The target is a PEP-CTERM protein-sorting domain-containing protein from Methylobacillus.

Target sequence: MNILKSVLVPAAFLVAASSASAADVIDLGELNAGVNTYVDTVAVGAFSTNYTFSLADLSSANFSLTNVEHSNGGISVFNFSNLSYQLYDASNNWLAGAVAGGEFSFANLAAGDYYLTVSGIANGVAGGVYTGSITVAAVPEPSSVAMLLIGFAALGAVARRRNSKL

Starting nanobody, numbered sequentially: QVQLVESGGGLVQAGGSLRLSCAASGFTGSIDEMGWYRQAPGKQRELVAAINSDGLTIYADFVEGRFTISRGNAKNTVYLQMNSLSVEDTAVYYCATLVRLAPRVRRLYWGQGTQVTVSS

All structures and binding changes here are computed predictions, not measurements.

Trial 1 makes two CDR3 mutations, L to Y at position 98 and V to Y at position 105. L98 rests against target I26, and V105 against target V25. In this model, the pair appears to leave the binder far better at binding, and the variant becomes the template, the design on which further mutations are made. The pose shifts, and both tyrosines keep the old contacts while adding hydrogen bonds, Y98 to the target's V39 backbone and Y105 to its D27. Combining a packing ring with a hydroxyl probably helps at one or both sites.

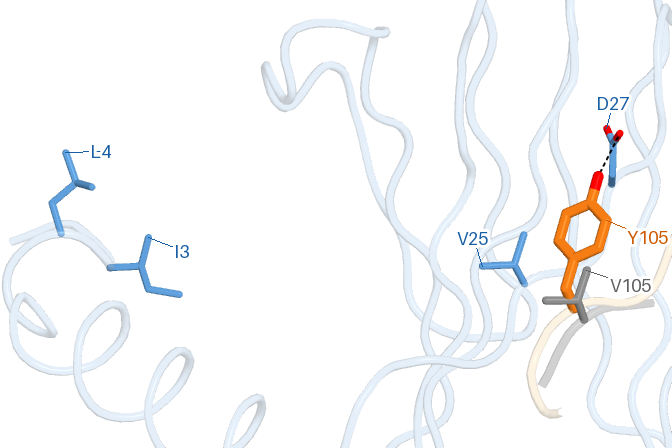
V to Y at position 105, with the old side chain gray, the new one orange, and target residues, including V25 and D27, blue. In every panel, a dashed line is a polar contact in that particular model; a bond that most other predictions lack is treated as absent in the text.

Trial 2 changes L to I at position 56, which touches target T41 and F78 from CDR2, and Y to L at position 98, which engages target I26 and V39. The predicted consequence is weakened binding, and the template stands. I56 keeps only F78 and L98 only I26, so either lost contact could contribute.

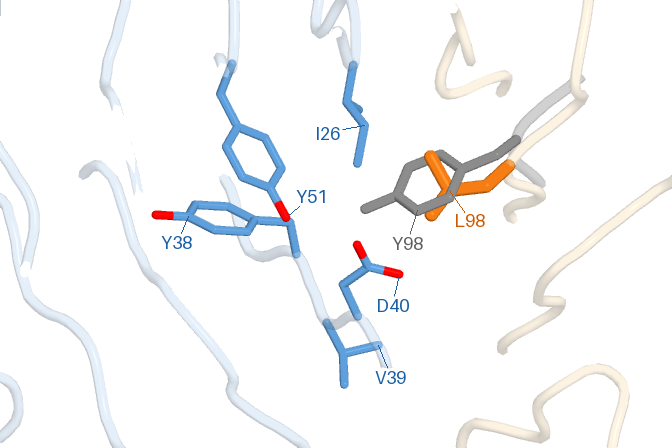
Y to L at position 98, beside target I26 and V39.

Trial 3 changes R to Y at position 106 and R to W at position 107. These arginines form salt bridges with target D40 and D27, respectively, and R106 also pairs with the target backbone at V25 and D27. The bottom line is far poorer predicted binding. The variant cannot be placed reliably, plausibly because neutral rings cannot replace positive charges on this acidic surface.

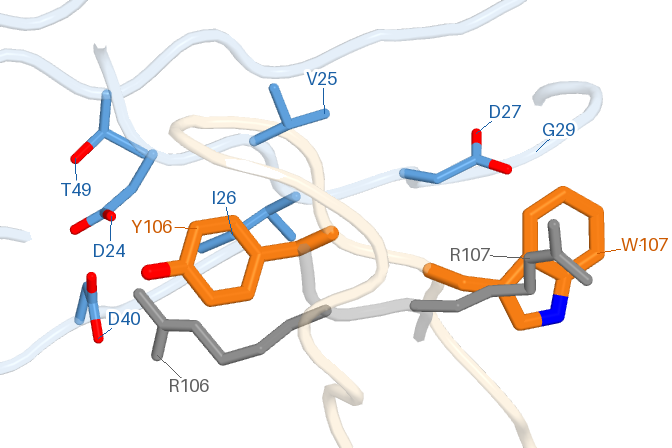
R to Y at position 106 and R to W at position 107, overlaid on the template pose near target D27 and D40.

Trial 4 changes N to R at position 52 and R to K at position 104. N52 hydrogen-bonds to target T41, while R104 contacts target A22, D24 and V25. All told, the variant is predicted to bind more weakly. K104 preserves the D24 salt bridge and the backbone bonds but stops packing against A22. Binder R52 and I58 lie against T41, but the hydrogen bond is gone. Either loss may matter.

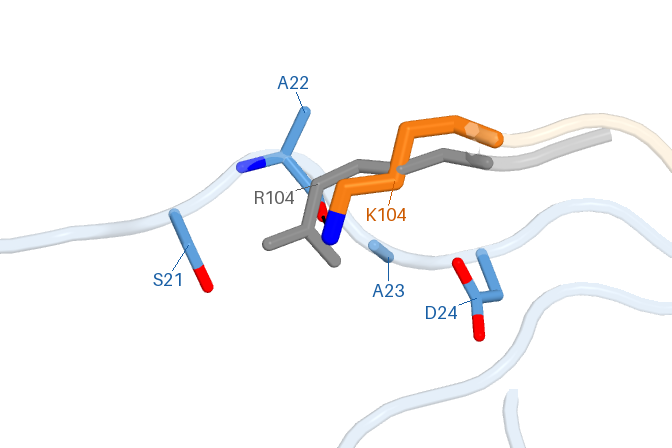
R to K at position 104, beside target A22 and D24.

Trial 5 changes N to S at position 52 and R to N at position 107, replacing partners of target T41 and D27. In this binder, the pair sharply reduces modelled binding. No dependable pose emerges. Serine may be too short to reach T41, and asparagine cannot form a salt bridge.

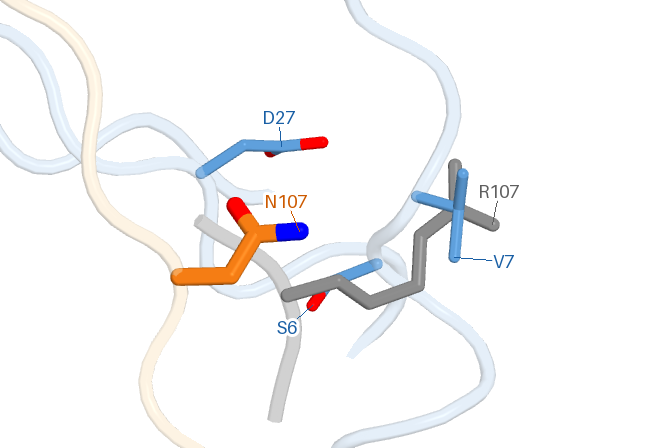
R to N at position 107, near target D27.

Trial 6 changes E to H at position 33 in CDR1, where the glutamate sits near the similarly charged target D40. In this model, the mutation appears to leave binding no better or worse, and it is not retained. H33 packs against and hydrogen-bonds to target D40 and T41, and binder R45 gains a hydrogen bond to target T37. These favorable-looking contacts do not explain the flat result.

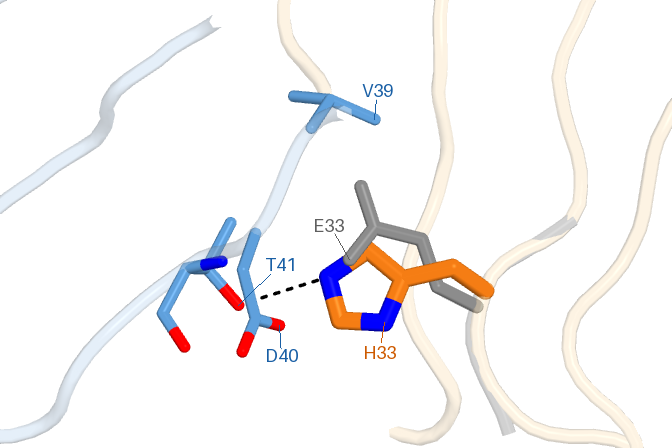
E to H at position 33, beside target D40 and T41.

Trial 7 changes L to W at position 56 and Y to I at position 105. L56 touches target T41 and F78, while Y105 covers target V25 and hydrogen-bonds to D27. The computed consequence is greatly weakened binding. In a shifted pose, W56 trades T41 for target A126, and I105 only grazes V25. Losing the tyrosine's contacts is a plausible cause, although the bulky tryptophan may also interfere.

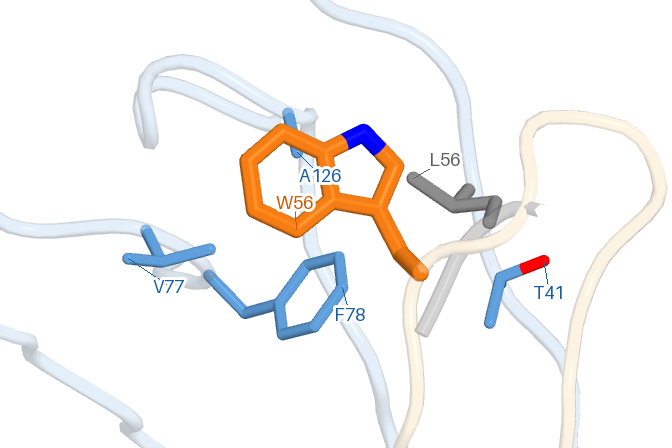
L to W at position 56, among target T41, F78 and A126.

Trial 8 changes Y to A at position 98, the partner of target I26 and V39, and R to E at position 107, the partner of target D27. The bottom line is much poorer expected binding. The predicted complex is too uncertain to assign contacts, but alanine presumably leaves a gap, and glutamate may repel D27.

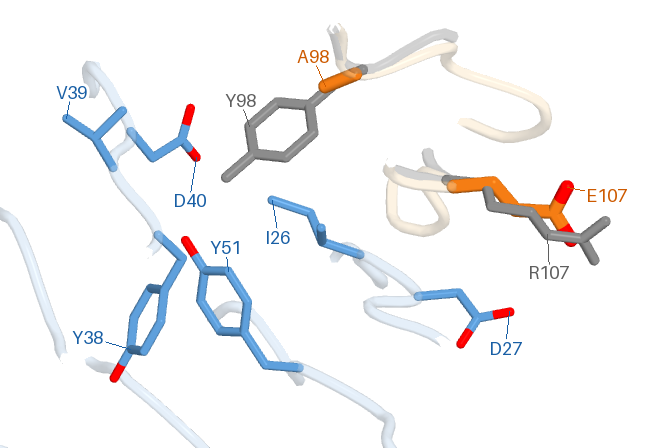
Y to A at position 98 and R to E at position 107, overlaid on the template pose near target I26, D27 and V39.

Trial 9 changes only Y to L at position 98, where tyrosine meets target I26 and the V39 backbone. All told, the variant is modelled to bind more weakly. Leucine still reaches I26 but offers no hydrogen bond. This isolates a contribution from Y98 and suggests that hydrophobic contact with I26 is only part of its role.

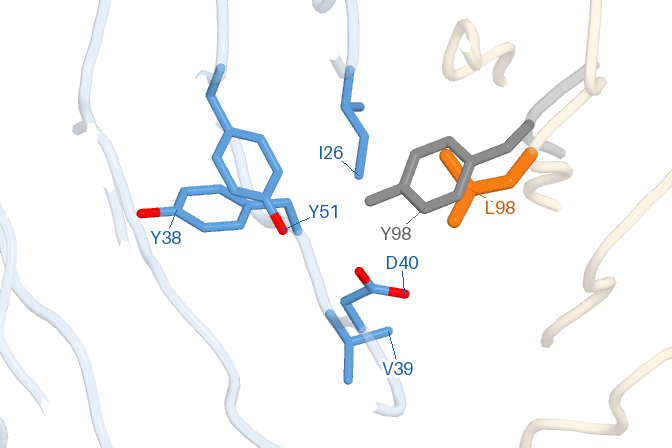
Y to L at position 98, with target I26, Y38 and V39.

Trial 10 changes L to Q at position 108. The leucine lies against target L28 and pairs backbone to backbone with target D27. In this binder, the mutation boosts predicted binding, and Q108 joins the template. Glutamine retains both contacts and adds a hydrogen bond to the target's T37 backbone. That bond, unavailable to a leucine side chain, is the likely benefit.

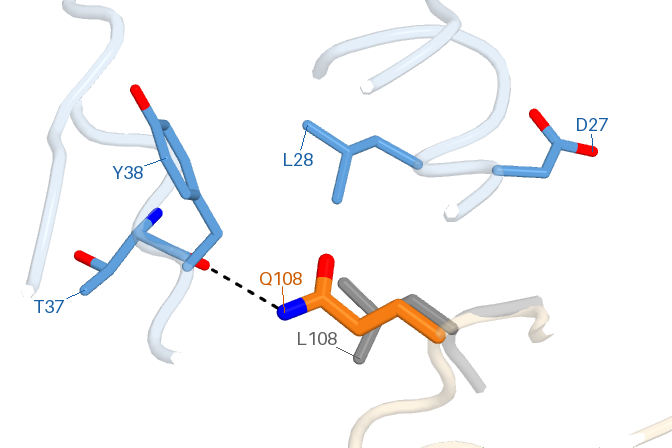
L to Q at position 108, beside target D27, L28 and T37.

Trial 11 changes R to N at position 106 and R to G at position 107, the residues that pair with target D40 and D27. In this model, the mutations appear to leave the binder far worse at binding. Its placement is uncertain. Both positive charges are gone, and glycine may also loosen the stretch of CDR3 that lines the target strand.

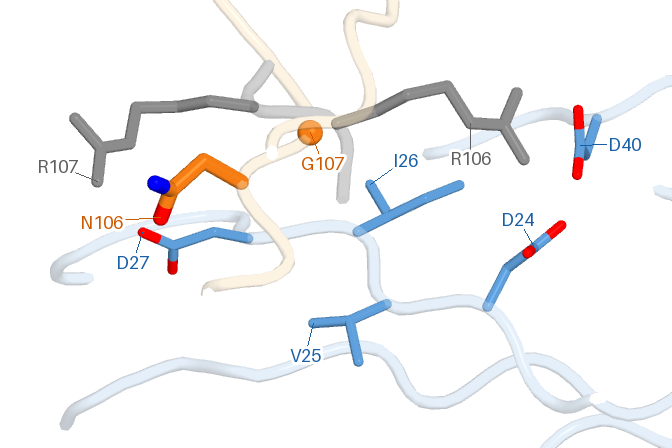
R to N at position 106 and R to G at position 107, overlaid on the template pose near target I26, D27 and D40.

Trial 12 changes E to I at position 33, near target D40, and V to I at position 99, which has no consistent target contact. The predicted consequence is strengthened binding, and both mutations enter the template. I33 only brushes target V39 and T41, and I99 still lacks a stable partner. Binder N52 gains packing against T41, binder I58 loses target F78, and binder D32 now lies near D40. Relief of charge repulsion seems an incomplete explanation, since H33 also removes the acid without benefit. The contacts leave the cause unresolved.

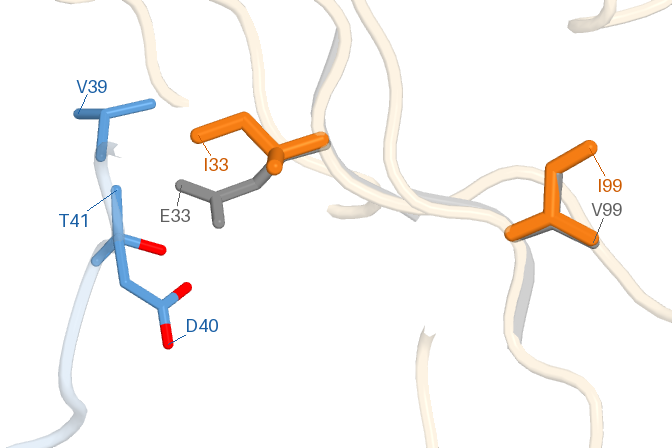
E to I at position 33 and V to I at position 99, with target V39, D40 and T41.

Trial 13 changes N to H at position 52, which bonds to target T41, and Y to N at position 98, which packs against target I26 and V39. The bottom line is far poorer computed binding. H52 hardly reaches T41, and N98 keeps I26 and the V39 backbone bond but loses packing against V39. Among other rearrangements, binder R104 loses its salt bridge to target D24. The hydrogen bond at position 98 apparently cannot offset these losses.

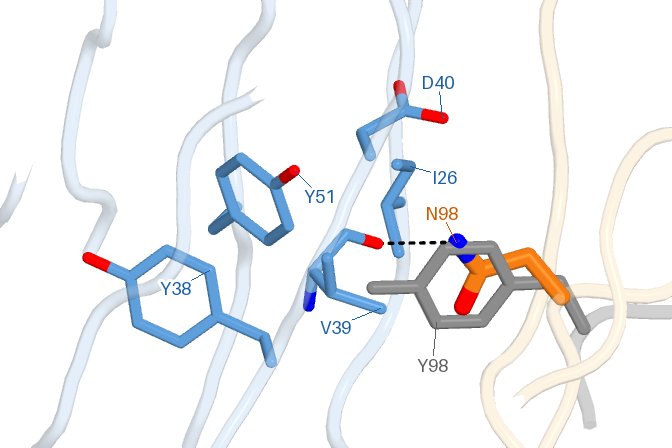
Y to N at position 98, beside target I26 and V39.

Trial 14 changes R to H at position 106 and R to N at position 107, again replacing the partners of target D40 and D27. All told, the variant is expected to bind far more weakly. H106 maintains the backbone pairing and contact with target I26, but N107 scarcely meets D27, and both salt bridges disappear. Strand pairing therefore seems to need support from complementary charge.

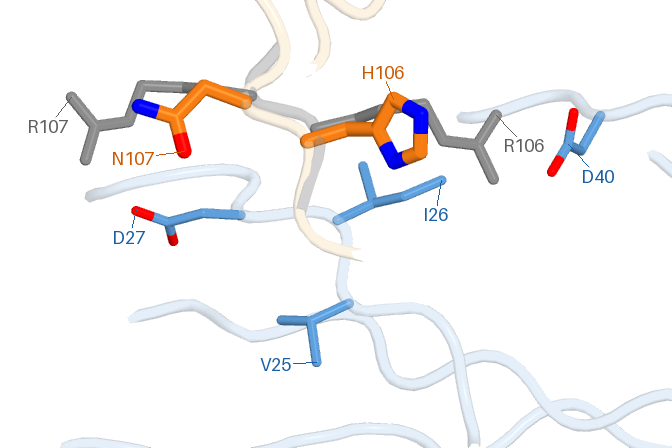
R to H at position 106 and R to N at position 107, near target I26, D27 and D40.

Trial 15 changes Y to W at position 98, which contacts target I26 and V39, and R to E at position 107, which pairs with target D27. In this binder, the combination greatly reduces predicted binding. W98 adds contact with target Y38 but loses the V39 hydrogen bond, and E107 places a negative charge beside D27. These changes probably outweigh a new salt bridge between binder R106 and target D24.

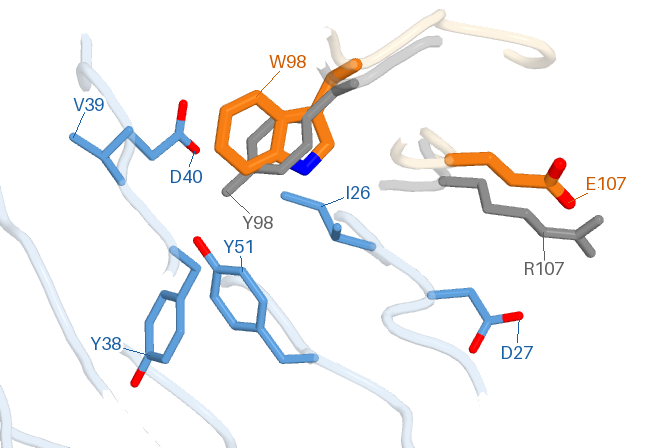
Y to W at position 98 and R to E at position 107, near target D27, Y38 and V39.

The best design is the template from trial 12, which carries I33, Y98, I99, Y105 and Q108. It has a confidently modelled interface and is predicted to bind far better than the start.

Final sequence: QVQLVESGGGLVQAGGSLRLSCAASGFTGSIDIMGWYRQAPGKQRELVAAINSDGLTIYADFVEGRFTISRGNAKNTVYLQMNSLSVEDTAVYYCATYIRLAPRYRRQYWGQGTQVTVSS

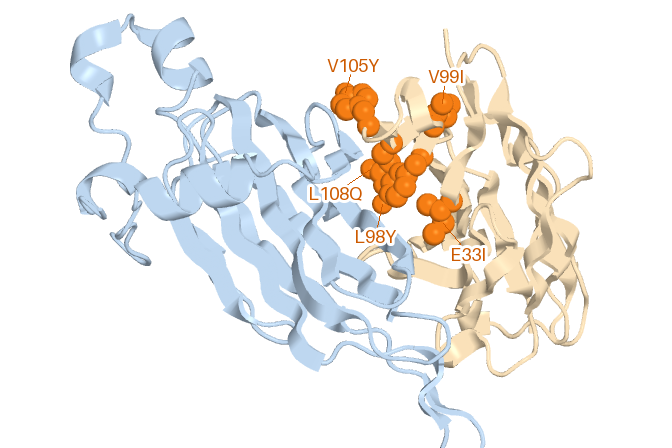
The final complex, with the target pale blue, the binder pale orange, and side chains that differ from the start as orange spheres.

The predictions favor a CDR3 whose positions 104 to 108 run along the target's D24 to D27 strand, with arginines at 104, 106 and 107 meeting target D24, D40 and D27, respectively. They also favor side chains that both pack and hydrogen-bond: tyrosine at 98, glutamine at 108 and, though never tested alone, tyrosine at 105. Binder N52 and L56 appear to suit the target's T41 and F78 patch, while isoleucines at 33 and 99 are supported only as a pair.

The predictions argue against trading Y98 for leucine or giving up the hydrogen bond from position 52, although the latter is never isolated. Above all, they disfavor removing positive charge from CDR3: every variant that replaces R107, always alongside another mutation, is predicted to bind far worse.